User: How can a nanobody grip a helix-and-loop surface that mixes greasy side chains with acidic ones? The target is interleukin-5 from Notamacropus eugenii.

Target sequence: GIATGNPVSRLVTETLSLITAHRTLLIGNGTLRISIPDPQNHPLCIEEIFQGIETLKNQTAEENVVEKIFQNLSSLKGYITAKEKQCGGERRRVEQFLDYLEEFLRTINIEWNTEWTVES

Starting nanobody: QLQLVESGGGLVQAGGSLRLSCTASGSTLSMGWFRQGPGKEREFVAVISWIINKTYYVDSVKGRFTISRDNAKNTLYLQMNSLKSEDTAVYYCAARRFGNVEKIYWGKGTRVTVSS

Computed backbone of the complex, before any changes:
């Protein structure tokens, strides 16, 4: 497929795989709350995503996994040229933060590849 | 529910210019233009990605059309220069949004007619 060998797609795929494979352990006992961007504002609240990853890293036994996610996001940030927007959001469960992060990753992948179909 | 409203279509002589606009009712990611000529399938014209700030064009319009956007106004533009009769079509604005990124939202279209 398209995107094969594409560094953005490889980083997205690897990071989604890490999240999926470790999701239960990342969620933990469900008591941690992380600020996530309000979807109604703007989806490119990159600093809040990184702040959320740091919070998760400090609270999880899966520190190596979270560090790899952080490194992959840092690499992806180098491909993003849109300017950060003012963000706000409520503190939510880790599950919701991971859902937001997965949607962000899928968004980056689709936007990078730029092929549009009329099938939708 | 995102709404897209196109404007700027009309009748223009070959070799002329026209500027299309599309205003979105809310925030978007990438936005683009498609067109459908008489008896033809809808075809891709141009896209601009907001996240990575890249533009792409179908070969037949490269050098003649310029896509741009004003994110503060949620507005997409298509500057069409050196128009040809084969550019005659209904031009549709399209956009993606965060939260359902695989869905493409479509405007109602604006008609461009290029006379010789």
């Amino acid at each position: 497929g398209i995107a094969t060998g594409n560094p953005v797609s490889r980083l997205v795929t690897e990071t989604l795989s890490l999240i999926t494979a470790h999701r239960t352990l990342l969620i933990g006992n469900g008591t941690l709350r992380i600020s996530i961007p309000d979807p109604q504002n703007h989806p490119l609240c990159i600093e809040e995503i990184f702040q959320g990853i740091e919070t998760l890293k400090n609270q999880t036994a899966e520190e190596n996994v979270v560090e790899k996610i952080f490194q992959n996001l840092s690499s992806l940030k180098g491909y993003i040229t849109a300017k950060e927007k003012q963000c706000g959001g409520e503190r939510r469960r880790v599950e919701q933060f991971l859902d937001y992060l997965e949607e962000f990753l899928r968004t980056i992948n689709i936007e990078w590849n730029t092929e549009w179909t009329v099938e939708s | 529910q995102l709404q897209l409203v196109e404007s700027g279509g009309g009748l223009v002589q070959a070799g002329g210019s026209l500027r299309l606009s599309c205003t979105a009712s809310g925030s978007t990611l990438s936005m683009g233009w498609f067109r459908q000529g008489p008896g033809k399938e809808r075809e891709f014209v141009a896209v601009i990605s907001w996240i990575i700030n890249k533009t792409y064009y179908v070969d037949s319009v490269k050098g003649r059309f310029t896509i741009s956007r004003d994110n503060a106004k949620n507005t997409l533009y298509l500057q069409m220069n050196s128009l040809k009769s084969e550019d005659t079509a209904v031009y549709y604005c399209a956009a993606r949004r965060f939260g359902n990124v695989e869905k493409i939202y479509w405007g109602k279209g604006t008609r461009v007619t290029v006379s010789s």

Model: It has to cover the nonpolar patches while giving polar partners to any charges it shields from water. The structures here are modeled, so every effect on binding is a prediction, not a measurement. Numbering is sequential along each chain, with no antibody scheme.

User: All replacements are in the binder. What about I to F at position 51 and E to I at 102?

Model: Predicted binding is slightly weaker, so the start remains the working design. In the binder's second recognition loop, F51 keeps isoleucine's contacts, including target I80, I108 and E111, and adds P43 and T107. In the third loop, I102 loses glutamate's faint contact with target I110. Binder W50 also leaves target H42, so the cause is unclear.

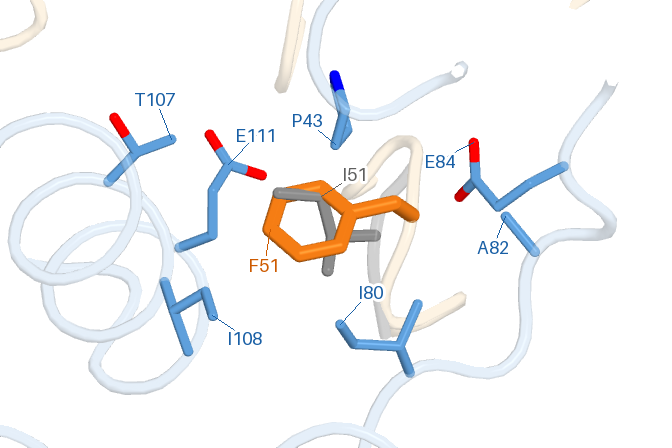
I to F at position 51 near target P43, I80, T107 and I108, with the old side chain gray, the new orange and target residues blue. In every panel, a dashed line is a polar contact in that particular model; the text counts only contacts that most of the models share.

User: And L to A at position 29 with E to P at 102?

Model: This step is predicted to improve binding, and both replacements are kept. In the first loop, A29 gives up target P43 and T107 but retains E111. Binder P102 rests against target I110, plausibly a better nonpolar match than glutamate. The pose shifts, and binder R96 gains a salt bridge to target E111. Neither replacement can take sole credit.

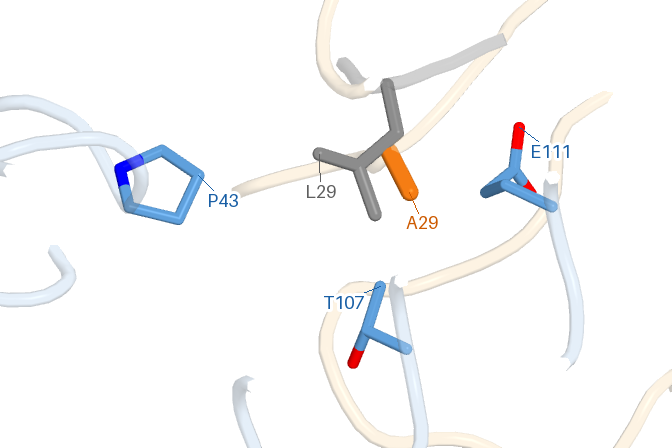
L to A at position 29, beside target P43, T107 and E111.

User: What of A to I at position 95, G to K at 99 and I to L at 104?

Model: Predicted binding is about unchanged, and the working design stays. Binder L104 still meets target W116 and adds a backbone hydrogen bond with S120, while K99 loses glycine's backbone bond to target T107. These effects may cancel. Position 95 only grazes target W116 either way.

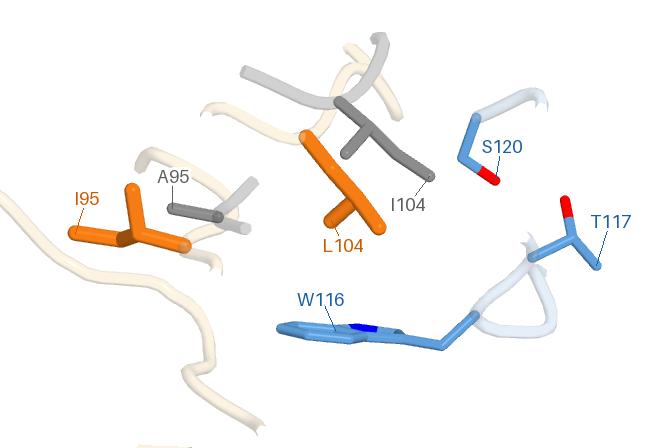
I to L at position 104 and A to I at 95, with target W116, T117 and S120.

User: How about I to L at position 51 and K to R at 54?

Model: The calculation has no real preference, so the pair is not adopted. Binder L51 trades target L44 for P43, keeping T107 and I108, and R54 lies against target W112 as lysine did. Both replacements preserve the side chain's character.

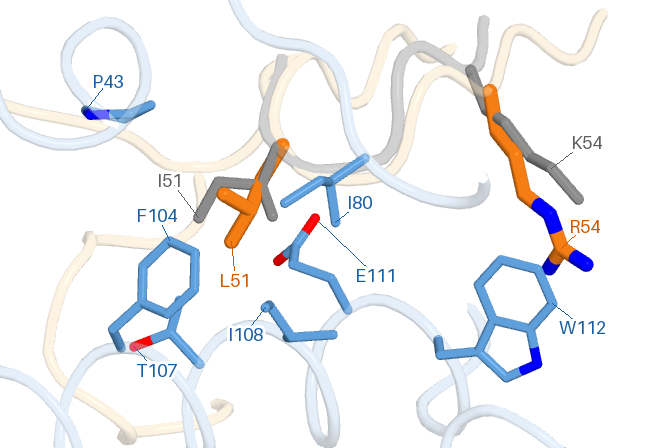
I to L at position 51 and K to R at 54, near target P43, I108 and W112.

User: And I to L at position 51 with N to G at 100 and K to R at 103?

Model: This is slightly superior by the score and becomes the working design. Binder L51 makes the same trade. Where asparagine skimmed target I110, binder G100 forms a backbone hydrogen bond to target T107, perhaps helped by glycine's flexibility. Binder position 103 has no lasting contact before or after. The new bond is a plausible contributor, though its effect is not isolated.

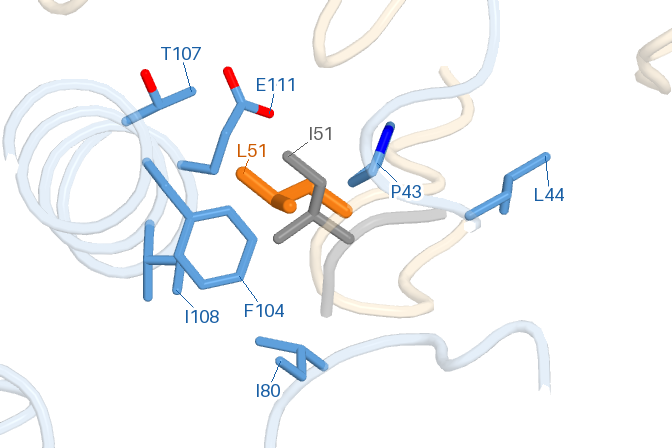
I to L at position 51, among target P43, L44, T107 and I108.

User: What follows from L to W at position 51, N to I at 53 and G to W at 100?

Model: Predicted binding is far weaker, and all three are dropped. In the working design, L51 nestles against target P43, T107 and I108, while the backbones of binder N53 and G100 bond to target T81 and T107. The variant cannot be placed reliably, so crowding by the tryptophans is only a guess.

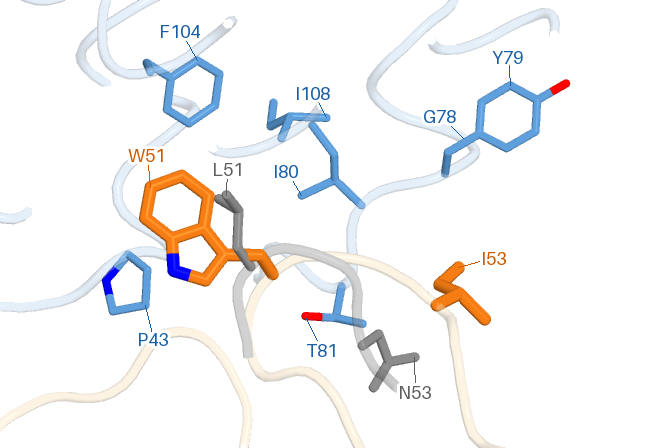
L to W at position 51 and N to I at 53, near target P43, T81 and I108.

User: What about S to K at position 49 and W to P at 50?

Model: The calculation slightly favors the pair, which carries forward. Binder S49 hydrogen-bonded to target E111; the longer lysine reaches the backbones of target E111 and T114, whose carbonyls should suit its amino group. Binder P50 has no stable partner here, and positions 50, 51 and 53 lose hydrogen bonds to target T81, which may limit the gain.

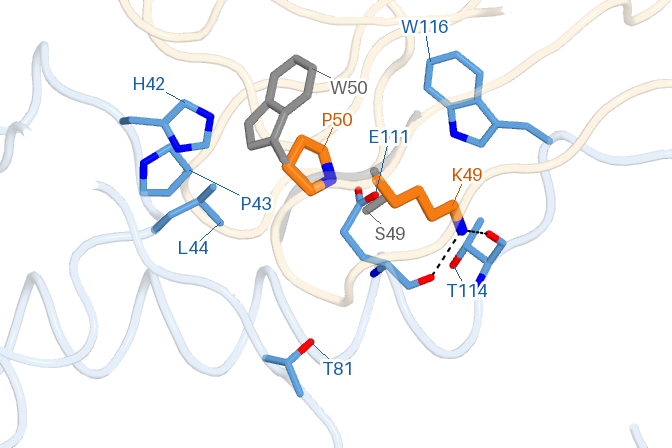
S to K at position 49 and W to P at 50, with target T81, E111 and T114.

User: And A to K at position 29 with A to V at 94?

Model: That design is predicted to bind far worse and is set aside. Binder position 29 leaves target E111 for a salt bridge with E103 and a hydrogen bond to T107, while V94 touches target W116 as alanine did. However, binder S30 loses its bond to target E111, and binder F98 loses target T107. A new salt bridge may not repay disturbing its neighbors.

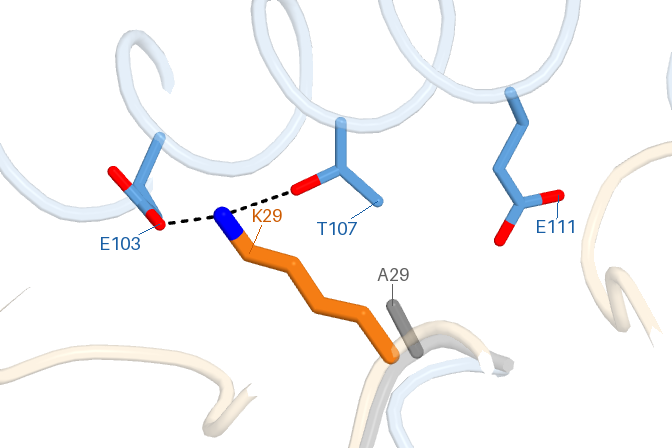
A to K at position 29, beside target E103, T107 and E111.

User: How do S to K at position 30 and G to V at 32 fare?

Model: They are strongly disfavored by the calculation, so neither stays. Binder S30 hydrogen-bonded to target E111, and G32 brushed target W116. Larger residues may not fit there, but the variant has no trustworthy pose to confirm it.

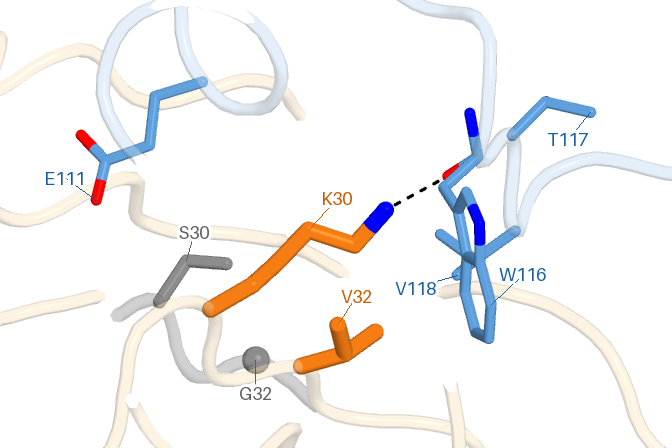
S to K at position 30 and G to V at 32, near target E111 and W116.

User: What about V to S at position 101 and I to L at 104?

Model: Predicted binding is stronger, and both join the working design. As before, position 101 grazes target I110 and position 104 leans on target W116, so their own contacts do not explain it. The benefit may be indirect: binder S30 gains a hydrogen bond to target W116, and binder R42 and N53 reach target V118 and T81, respectively.

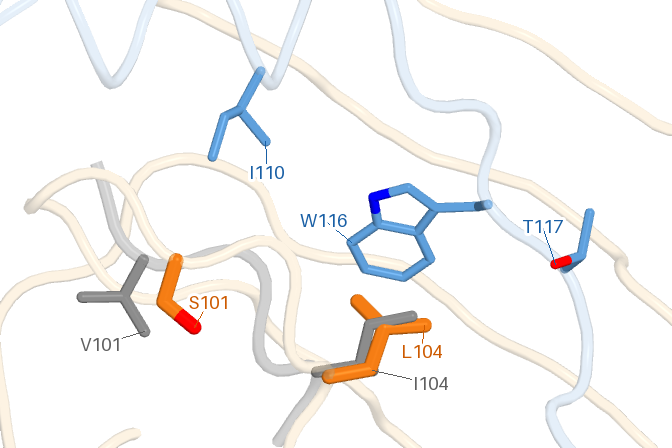
V to S at position 101 and I to L at 104, with target I110 and W116.

User: And A to L at position 95 with R to N at 96?

Model: This step is predicted to impair binding and is not kept. Position 95 remains marginal to target W116. Binder N96 hydrogen-bonds to that tryptophan but forfeits arginine's salt bridge with target E111 and its contacts with I110 and T114. Binder A29 and S30 also lose target E111, suggesting that this acid is left short of partners.

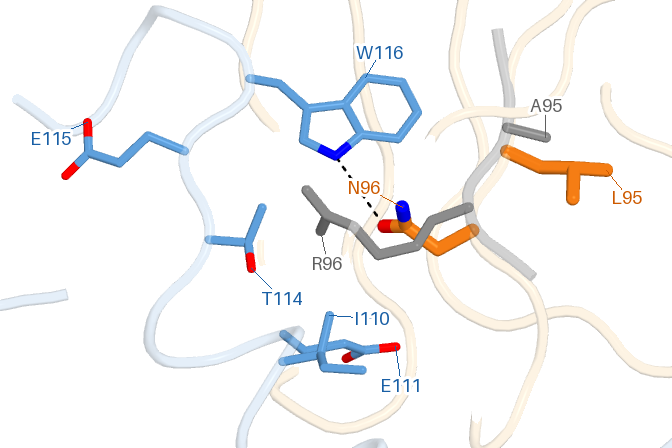
R to N at position 96 and A to L at 95, near target I110, E111 and W116.

User: What of G to N at position 100 and P to G at 102?

Model: The result is about level by the score, so the working design stands. Binder N100 loses glycine's now faint contacts, and G102 gives up target I110. Binder S101 settles against I110 instead, possibly compensating.

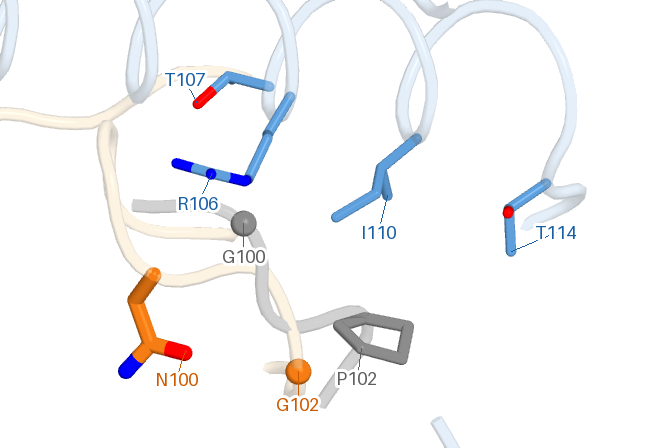
G to N at position 100 and P to G at 102, with target R106, T107 and I110.

User: How about L to I at position 51 and F to Y at 98?

Model: Predicted binding hardly moves, and neither is retained. Binder I51 exchanges target P43 for E111, keeping F104, T107 and I108. Binder Y98 adds a hydrogen bond to target H42 but loses the target's Y100 and F104 rings, apparently an even trade overall.

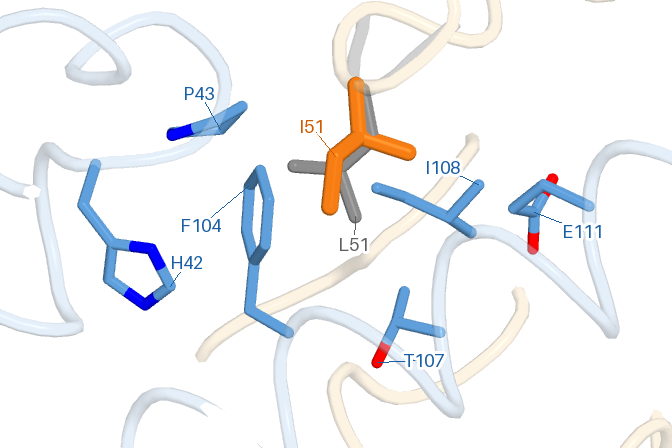
L to I at position 51, among target P43, F104, I108 and E111.

User: And M to F at position 31 with F to R at 98?

Model: The calculation rates this about equal, leaving the working design as it is. Binder position 31 only skims target W116 with either residue. Binder R98 leaves target H42, Y100 and F104 but forms a salt bridge with E103 and a hydrogen bond to the P39 backbone. Polar bonds may substitute for aromatic packing here.

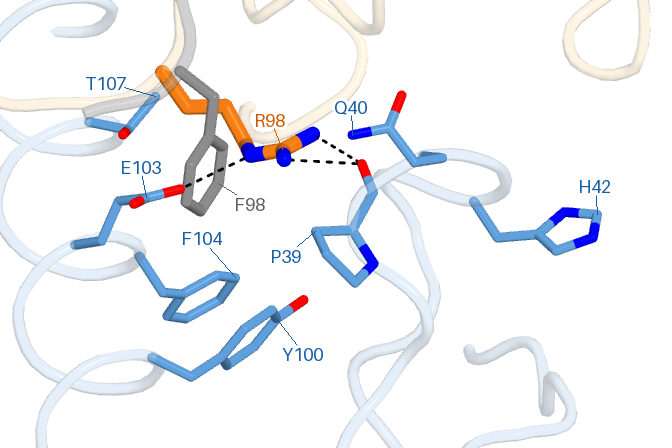
F to R at position 98, near target P39, Y100, E103 and F104.

User: Which design comes out best overall?

Model: The working design: QLQLVESGGGLVQAGGSLRLSCTASGSTASMGWFRQGPGKEREFVAVIKPLINKTYYVDSVKGRFTISRDNAKNTLYLQMNSLKSEDTAVYYCAARRFGGSPRLYWGKGTRVTVSS

It carries A29, K49, P50, L51, G100, S101, P102, R103 and L104. It is predicted to bind far better than the start, with moderate confidence in the modeled interface.

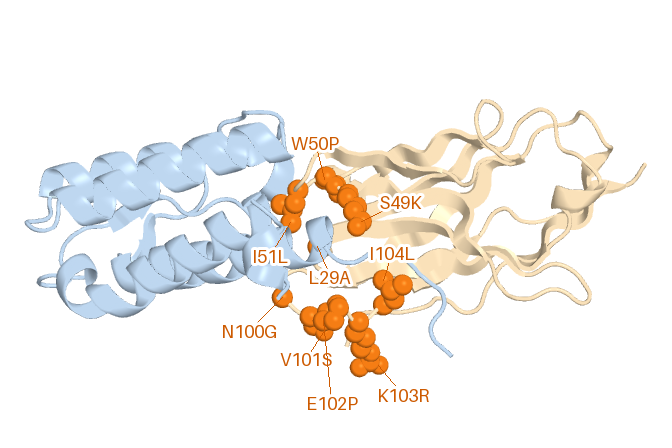
The final complex, with the target pale blue, the binder pale orange and side chains that differ from the start as orange spheres.

User: So what does this target want from a binder?

Model: The predictions favor surrounding target E111 with a small residue at binder position 29, a small hydrogen-bonding one at 30, and long positive side chains at 49 and 96. They also favor nonpolar cover: binder F34, F44, V47, A94 and L104 around target W116, and leucine or isoleucine at 51 against target T107 and I108. Binder position 98 appears to accept an aromatic ring or arginine beside target E103.

They disfavor combinations that enlarge binder positions 29 and 94 or 30 and 32, put tryptophans at 51 and 100, or remove the arginine at 96. Because the replacements come in groups, these warnings apply more firmly to the combinations than to any single residue.